# An antibody Fv against the KH domain of Era

The surface this antibody covers combines helices with the edge of a β-sheet. Leucines and aromatic side chains lie near its middle, several lysines and arginines surround them, and the strand edge offers backbone groups for hydrogen bonding. It belongs to the type-2 KH domain of the GTPase Era from *Coxiella burnetii*.

Target sequence: LGQEIPYSLAVTLIEFRKEEKIIRISAVIWVEKKSQKGIVIGKGGERLKRVGTNARLDMEKWFGKRVFLQLWVKVKS

Starting Fv, heavy and light variable domains: VH: QVQLQESGPGLVKPSETLSLTCTVSGGFDDDNYWTWIRQPPGKGLEWIGYIAYGDITKYNPSLKSRVTISVDTSKSQFSLKLSSVTAADTAVYYCATHNQFGIGSSGAFDVWGHGTTVTVSS VL: DIQMTQSPSSVSASVGDRVTITCRASQGIDDELAWYQQKPGKAPKLLIYAADLLQSGVPSRFSGSGSGTDFTLTISSLQPEDFATYYCQQGYSLPLTFGQGTKVEIK

The two are predicted to dock like this:
């Protein structure tokens, strides 16, 4: 992630699957409080949209292959 | 601002294929789920499926063998084909979208088309 | 499939009333729940996402709460333009599923 993130943030990978044409990656961004979820998503979803797109493009550069990325923001229980 | 408009025949004969097109204006974002949702008369909403980046598709299992969703980025369009239709497929068909990372990262649809009524009748 | 059950199926209410609609998921969906308003002949309009986050342009009299399986939409002071059908929708797993709807109508 190229964005400045609150220090209590954690990321868990739930899926990494290489297919012939594409790599599928799914991950959860964990926040401690519900209010932090709203901050990560940002007004109108703009922050998370930017983070997700940049992450996908960075991964494609790294793997040399198209990447289908899914992200969720979840509150730790 | 992304806008969606459905088009296609309003009447389809039983056993034939329902074919609809959604025209996208205001940007065809690679990270959106391009989705079809339908609503039978006087009833609730049913998610049909989507097409996403990399031609990734997911379909409602209740319809999976009959559904094809495809995209033509050169025309800023995505489409629905539903084969072997019956009267049960009569509904208002909506196209809808959400960014897989933005508001839609929680699965919510913030942009909808106006809907097009499809009637399956002899 | 996750079944979404709304109650009540309809509400008769007057302008100025507080209206509460509930939605129950058949299994836990964290906070991945949206609320929509739909008027006759129109597409649904997103009101609330992530259980309690208000969509841009939606009046503050609309609020959402809940997590896990039980969720609530509240309209604090019903206005004439709020007479519509309301749907909840889970975004937790595919297929995405909607509640059956709650019709709010004039008493």
């Amino acid at each position: 992630l190229g964005q400045e993130i609150p220090y209590s943030l954690a990321v868990t990978l739930i899926e990494f699957r290489k297919e012939e044409k594409i790599i599928r990656i799914s991950a959860v961004i964990w926040v401690e409080k519900k209010s932090q979820k709203g901050i990560v998503i940002g007004k109108g979803g703009e922050r998370l949209k930017r983070v997700g797109t940049n992450a996908r493009l960075d991964m494609e550069k790294w793997f040399g292959k198209r990447v289908f990325l899914q992200l969720w923001v979840k509150v730790k229980s | 601002q992304v806008q969606l408009q459905e088009s296609g025949p309003g009447l389809v004969k039983p056993s034939e294929t329902l074919s609809l097109t959604c025209t996208v204006s205001g940007g065809f974002d690679d990270d959106n789920y391009w989705t079809w949702i339908r609503q039978p008369p006087g009833k609730g909403l049913e998610w049909i499926g989507y097409i996403a980046y990399g031609d990734i598709t997911k379909y409602n299992p209740s319809l999976k063998s009959r559904v094809t969703i495809s995209v033509d980025t050169s025309k800023s369009q995505f489409s629905l084909k539903l084969s072997s239709v019956t009267a049960a497929d009569t509904a208002v068909y909506y196209c809808a979208t959400h960014n897989q990372f933005g508001i839609g990262s929680s699965g919510a649809f913030d942009v909808w088309g106006h809907g097009t009524t499809v009637t399956v009748s002899s | 499939d996750i079944q979404m059950t709304q109650s009540p199926s309809s509400v008769s209410a007057s302008v100025g009333d507080r209206v509460t609609i509930t939605c129950r998921a058949s299994q836990g969906i964290d906070d991945e729940l949206a609320w929509y308003q739909q008027k006759p002949g129109k597409a649904p309009k997103l009101l609330i996402y992530a259980a309690d986050l208000l969509q841009s342009g939606v009046p503050s009299r609309f609020s959402g709460s809940g997590s896990g399986t039980d969720f609530t939409l509240t309209i604090s002071s019903l206005q004439p333009e709020d007479f519509a059908t309301y749907y909840c929708q889970q975004g937790y797993s595919l297929p995405l599923t909607f509640g059956q709807g709650t019709k709010v109508e004039i008493k």

Residues are numbered sequentially along each chain, not by an antibody numbering scheme. All structures and binding outcomes here come from computation, and none has been measured. Each design adds replacements to the running best, initially the starting Fv, and is compared with it.

## The heavy-chain loops across helix and strand

The first design combines heavy-chain F101I with light-chain E32I, and predicted affinity falls sharply. F101, in CDR-H3, spans target helix residues L48, K49, G52 and T53 and strand residues L69 and L71, while E32 forms a salt bridge with target K74. Isoleucine has neither the ring's reach nor the acid's charge. No reliable bound structure emerges, so the cause remains an inference.

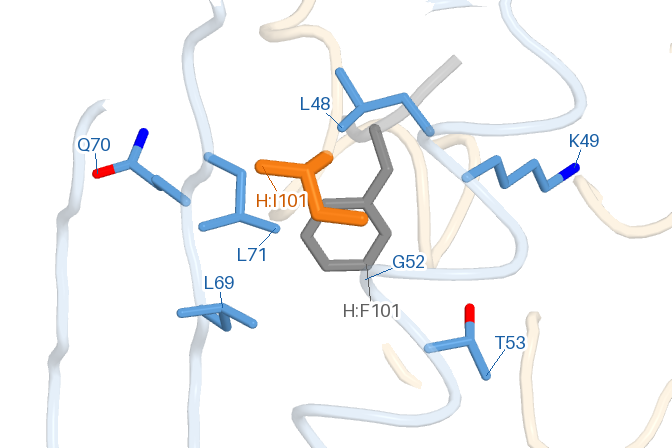
Heavy-chain F101I near target L48, K49, G52, T53, L69 and L71, with the old side chain gray, the new one orange and target residues blue. Dashes in these pictures mark polar contacts in a single prediction; the discussion ignores those that don't recur across predictions.

With heavy-chain Y53S and light-chain A50P, predicted binding is much weaker. Y53, in CDR-H2, hydrogen-bonds to target R56 and E60 and lies against them, R66 and V67. Serine is probably too short to do the same. A50 makes a backbone hydrogen bond to target K34, which proline could disturb. The new complex is too uncertain to interpret.

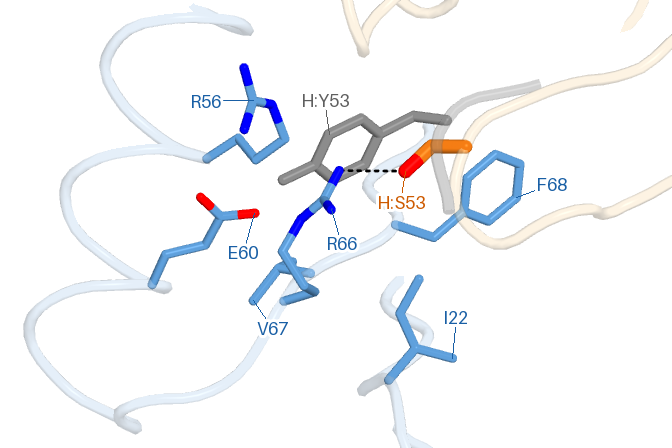
Heavy-chain Y53S beside target R56, E60, R66 and V67.

Heavy-chain D31S, Y33G and G102S together are expected to reduce affinity greatly. In CDR-H1, D31 pairs with target R56 and hydrogen-bonds to T53, while Y33 rests on target F68 and hydrogen-bonds to Q70. G102 only grazes the target. No dependable placement is found, and the missing charge and ring are plausible reasons.

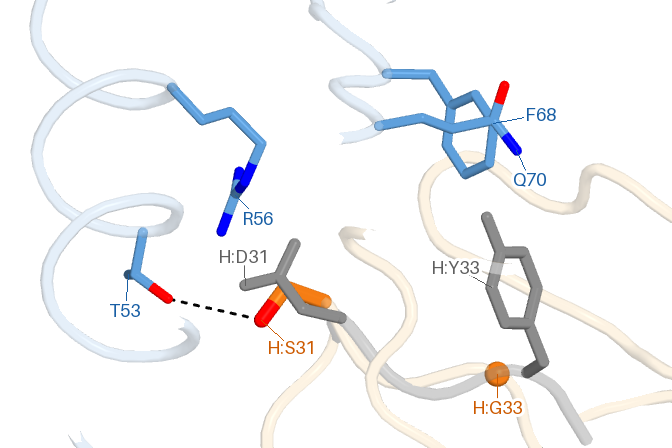
Heavy-chain D31S and Y33G with target T53, R56, F68 and Q70.

When heavy-chain G102S comes with Q100R and F101Y, predicted affinity increases. R100 keeps glutamine's hydrogen bond to the target L69 backbone and adds packing on F68, though it brings a positive charge near target R56. Y101 retains the ring's contacts except with target T53. S102 settles against target G45, while heavy-chain I103 leaves G44. The extra packing may outweigh the repulsion, but no single replacement can be credited. All three are carried forward in the new running best.

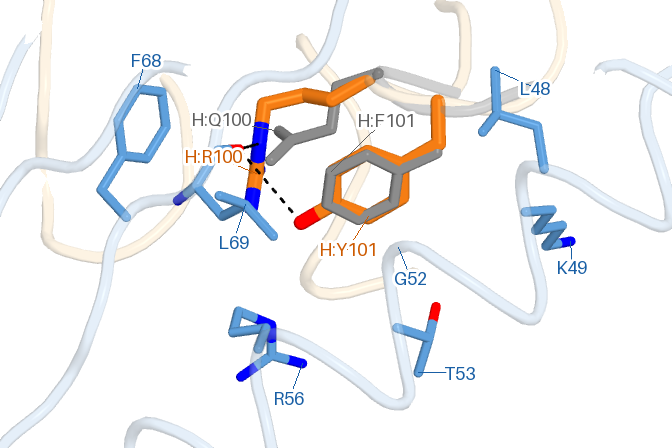
Heavy-chain F101Y and Q100R among target L48, K49, G52, R56, F68 and L69.

Next come heavy-chain Y101T and S102Y with light-chain E32Y, for which predicted affinity is far lower. T101 only brushes target L48 and K49, and Y102 takes over part of the old site, on G52, T53 and L71. Light-chain Y32 gains packing on target W72 and a hydrogen bond to the V73 backbone. However, heavy-chain R100 loses its bond to target L69, and heavy-chain Y53 its packing on E60. A ring one position along appears to be a poor substitute.

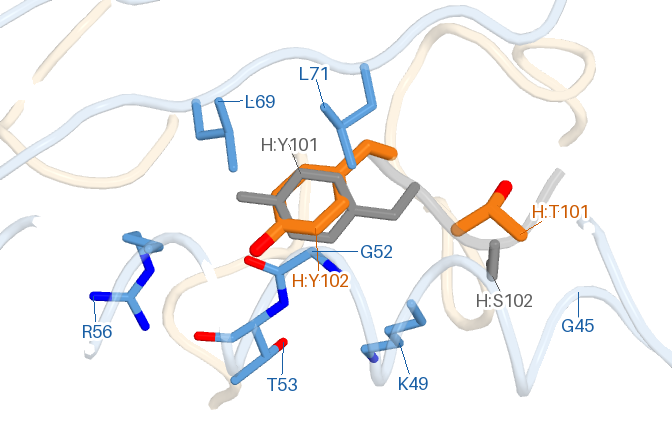
Heavy-chain Y101T and S102Y near target G45, K49, G52, T53 and L71.

## The charged rim and neighbouring loops

Predicted affinity decreases with heavy-chain D29W and light-chain Y92E. D29 forms a salt bridge with target K49, which tryptophan hardly reaches. E92 creates a salt bridge with target K74 where tyrosine had no steady contact, and the light chain gains further contacts at target K37 and G38. These gains may not make up for losing the partner of K49.

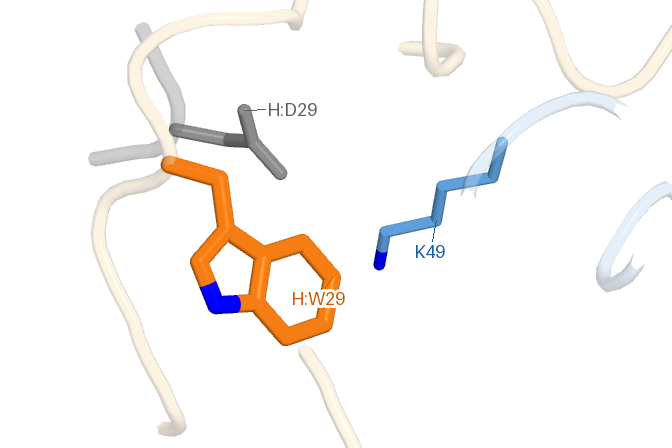
Heavy-chain D29W next to target K49.

A design with heavy-chain S102E and light-chain D31S and D52Y also has lower predicted affinity. E102 extends its packing from target G45 to G44, and light-chain L53 meets target G38. But light-chain D31 loses its salt bridges to target K34 and K37, and Y52 merely leans on K34 where aspartate paired with its charge. This lysine-bearing helix seems to suit acidic partners.

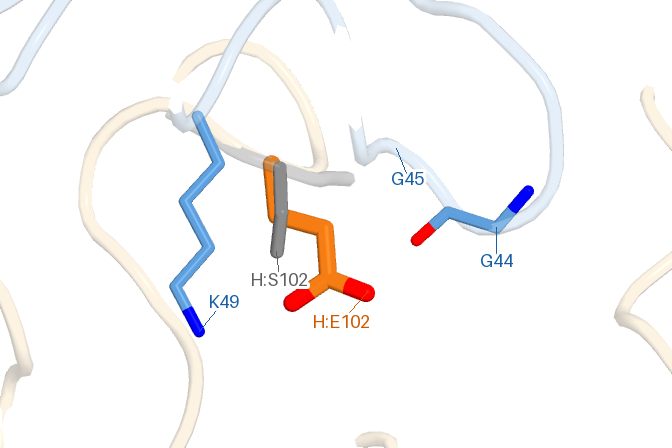
Heavy-chain S102E beside target G44, G45 and K49.

Heavy-chain G54S and I56L, together with light-chain Y49R, are expected to reduce affinity. S54 adds a hydrogen bond to target R66, and L56 covers target R24 and F68 as isoleucine does. At framework position 49, tyrosine's faint contact with target I41 gives way to arginine packing on G44. Nothing in these contacts clearly explains the decline.

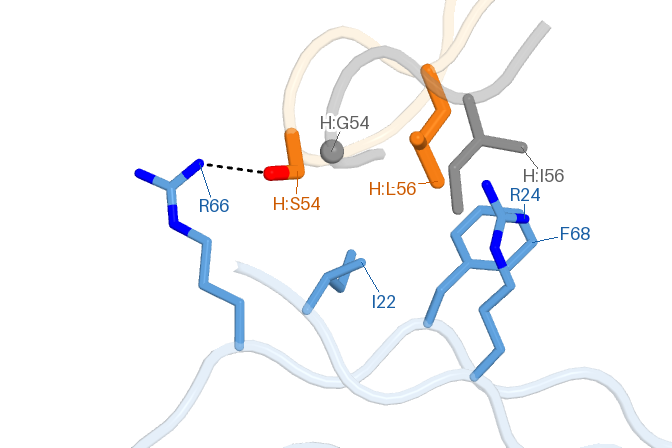
Heavy-chain I56L and G54S with target I22, R24, R66 and F68.

For heavy-chain S105V with light-chain E32M, predicted binding is far weaker. Serine lies against target W72, whereas valine packs on L48, and M32 now rests on W72, which glutamate only grazed. Heavy-chain residues 101 to 103 gain contacts with target T53 and G44, but Y101 leaves K49 and heavy-chain Y53 loses its hydrogen bond to R56. The branched valine may reposition the loop at a cost elsewhere.

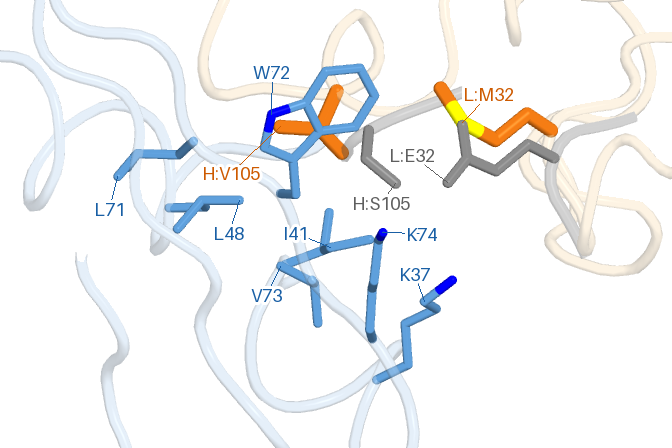
Heavy-chain S105V and light-chain E32M around target L48, L71, W72 and K74.

Predicted affinity falls with heavy-chain D31E and light-chain D30E and A50I. The glutamates keep their salt bridges, heavy-chain E31 with target R56 and light-chain E30 with K74, and both pack against the target. I50, like alanine, makes only glancing contact. The visible loss is the hydrogen bond from heavy-chain D31 to target T53, which suggests that length matters there as well as charge.

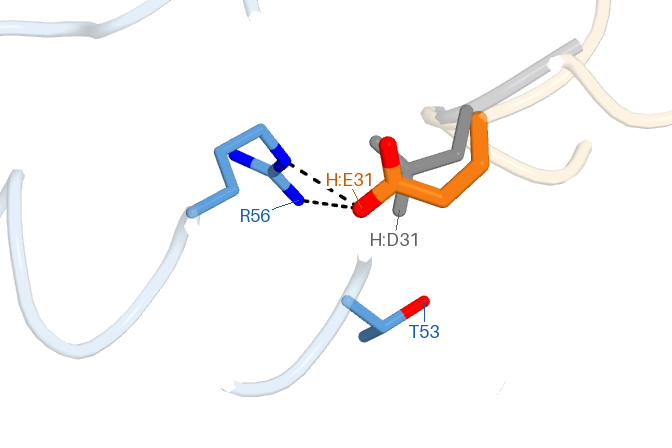
Heavy-chain D31E facing target T53 and R56.

Combining heavy-chain Y53H and G104A with light-chain D52P makes predicted affinity drop steeply. Histidine keeps the hydrogen bond to target E60 but loses the one to R56, along with tyrosine's broad packing. P52 gives up the salt bridge to target K34, and A104 stays at the fringe of target L71. As with serine, a smaller residue at heavy-chain 53 seems to leave this patch poorly covered.

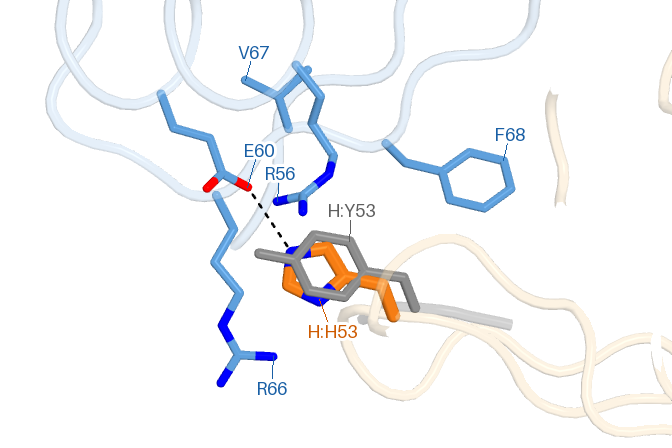
Heavy-chain Y53H near target R56, E60, R66 and V67.

## The hydrophobic centre and the strand edge

With heavy-chain R100I, Y101F and S105Q, predicted affinity is lower. I100 stays on target F68 and removes the like charge near R56, but loses the hydrogen bond to the L69 backbone. F101 keeps most of the ring's contacts, though not target K49. Q105 packs on target L71 and W72 and hydrogen-bonds to the backbone of W72 and V73. The bond to L69 may matter more than relieving the repulsion.

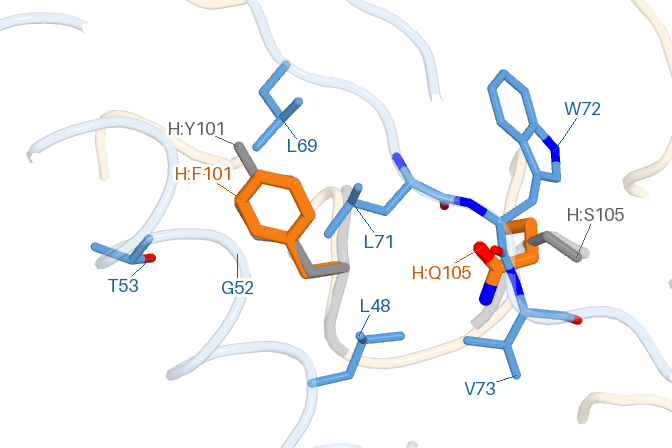
Heavy-chain Y101F and S105Q along target L48, G52, L69, L71, W72 and V73.

Heavy-chain R100F, Y101L and S102Q are expected to reduce affinity by a wide margin. F100 moves to target K49 and G52, abandoning F68 and the L69 backbone. L101 keeps only target L48, and Q102 shifts from G45 to Q70. Heavy-chain D31 stops packing on target R56, although light-chain Y49 gains a bond to the target G42 backbone. The loop seems to sit differently without a ring at 101.

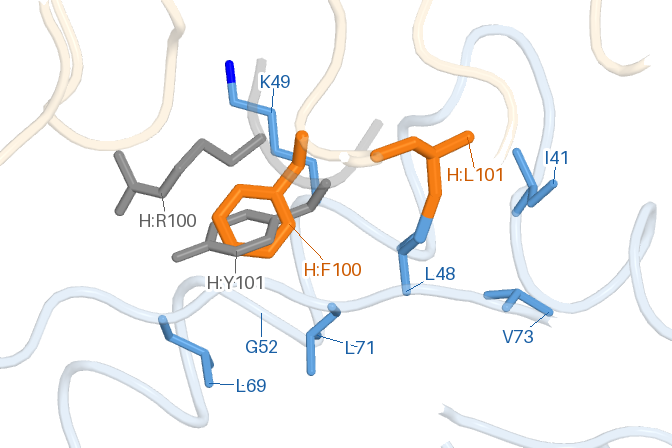
Heavy-chain Y101L and R100F among target L48, K49, G52, L69 and L71.

Another design carries heavy-chain Y33R and I56Y with light-chain D30E, and predicted binding is much weaker. Y33 and I56 both cover target F68, with I56 also on R24, while D30 pairs with target K74. Arginine adds positive charge against an already basic surface, and tyrosine at 56 could crowd the site. Both ideas are tentative, because no trustworthy complex is obtained.

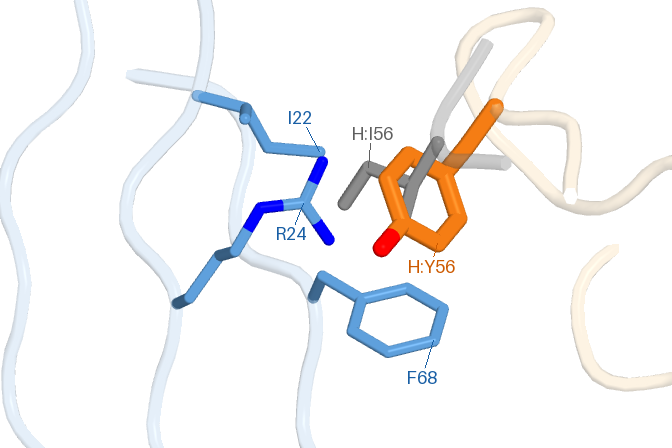
Heavy-chain I56Y beside target I22, R24 and F68.

Predicted affinity decreases sharply for heavy-chain Y33F with light-chain D31L and D52G. Phenylalanine lacks the hydroxyl that can bond to target Q70, and the light chain loses the acids paired with target K34 and K37. The binding arrangement is again unresolved, so the hydroxyl's role cannot be separated from that of the charges.

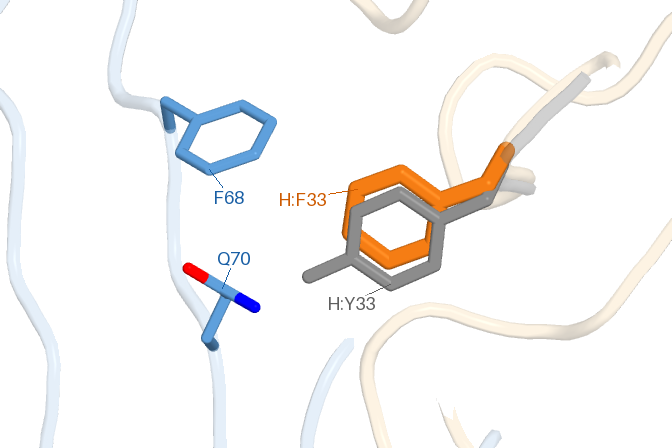
Heavy-chain Y33F with target F68 and Q70.

With heavy-chain I103D and S105G, predicted affinity rises. I103 has no steady contact, and aspartate only skims target I41. G105 trades serine's packing on target W72 for a hydrogen bond through its own backbone. Heavy-chain G104 now bonds backbone to backbone with target V73, and light-chain L53 packs on target G38. Glycine's flexibility may let the loop lie along the strand edge, and aspartate may suit the basic surroundings, but neither is tested alone. Both are carried forward in the new running best.

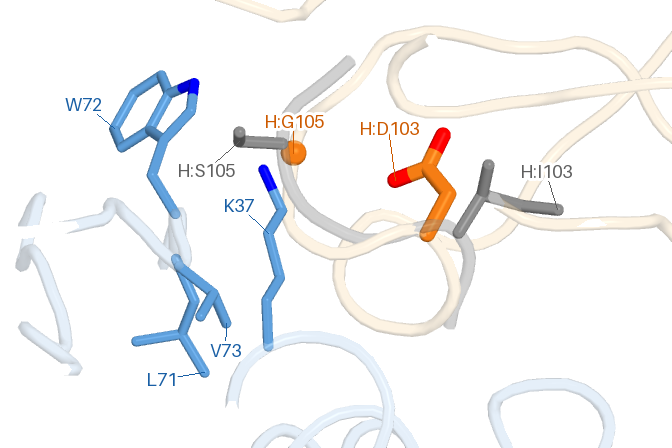
Heavy-chain S105G and I103D near target K37, L71, W72 and V73.

Heavy-chain Y101R and G104D give far lower predicted affinity. In the running best, Y101 packs between the target's helix and strand and also hydrogen-bonds to the L69 backbone, while G104 bonds to target V73. Arginine would bring charge among leucines, and aspartate could restrict the loop's backbone. There is no convincing bound structure to check either explanation.

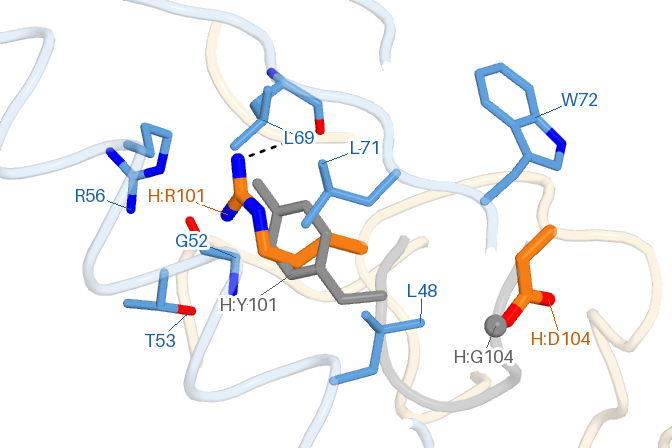
Heavy-chain Y101R and G104D around target L48, G52, L69, L71 and W72.

For heavy-chain I56T with light-chain D31N and Y49F, predicted binding is weaker. T56 hydrogen-bonds to target R24 but gives up packing on R24 and F68, and heavy-chain Y53 moves onto F68. Neutral N31 loses the salt bridges to target K34 and K37, and the backbone bond from light-chain A50 switches from K34 to K37. F49 rests on target I41 just as tyrosine does. The lost charge and hydrophobic cover are the likelier causes.

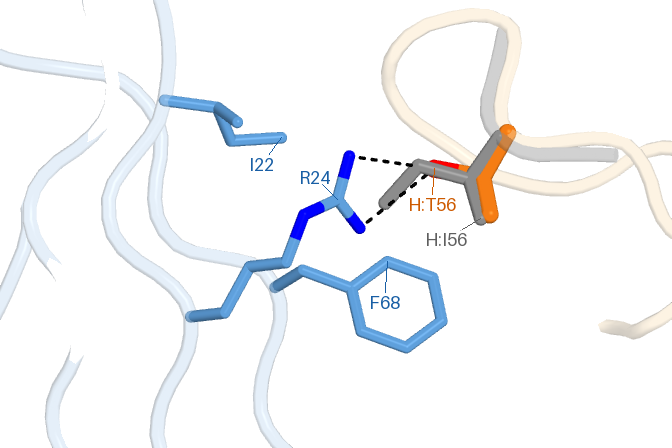
Heavy-chain I56T next to target I22, R24 and F68.

## The interface as a whole

The best design overall carries heavy-chain Q100R, F101Y, G102S, I103D and S105G, all in CDR-H3, with the light chain unchanged. Its predicted affinity is far higher than that of the starting Fv, and its interface is modelled with confidence.

Its sequence: VH: QVQLQESGPGLVKPSETLSLTCTVSGGFDDDNYWTWIRQPPGKGLEWIGYIAYGDITKYNPSLKSRVTISVDTSKSQFSLKLSSVTAADTAVYYCATHNRYSDGGSGAFDVWGHGTTVTVSS VL: DIQMTQSPSSVSASVGDRVTITCRASQGIDDELAWYQQKPGKAPKLLIYAADLLQSGVPSRFSGSGSGTDFTLTISSLQPEDFATYYCQQGYSLPLTFGQGTKVEIK

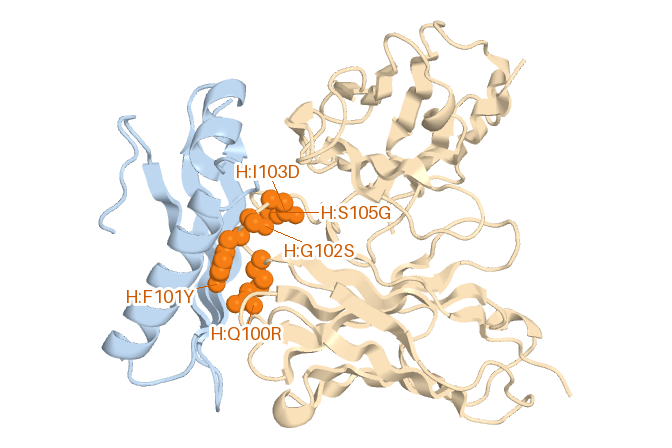
The whole complex, with the target pale blue, the binder pale orange and the side chains that differ from the start shown as orange spheres.

Because the replacements come in groups, the lessons are patterns across designs. At the centre, the predictions favor an aromatic ring at heavy-chain 101, bridging target L48, G52, L69 and L71. Every design with isoleucine, threonine, leucine or arginine there has much weaker predicted binding. Beside it, they favor a long polar residue at heavy-chain 100 that bonds to the target L69 backbone, a small serine at 102, and glycines at 104 and 105 that let the loop bond to target V73 and W72.

Around target F68, the favored residues are heavy-chain Y33, which also reaches target Q70, and the hydrophobic heavy-chain I56. Heavy-chain Y53 supplies both a broad ring and hydrogen bonding for target R56 and E60.

On the rim, the predictions favor aspartates facing the target's positive charges: heavy-chain D29 for K49, heavy-chain D31 for R56, light-chain D31 and D52 for K34, that same light-chain D31 for K37, and light-chain D30, joined by E32, for K74. They weigh against neutralizing these acids, shrinking the aromatic side chains, or adding new contacts at the expense of established salt bridges and backbone hydrogen bonds.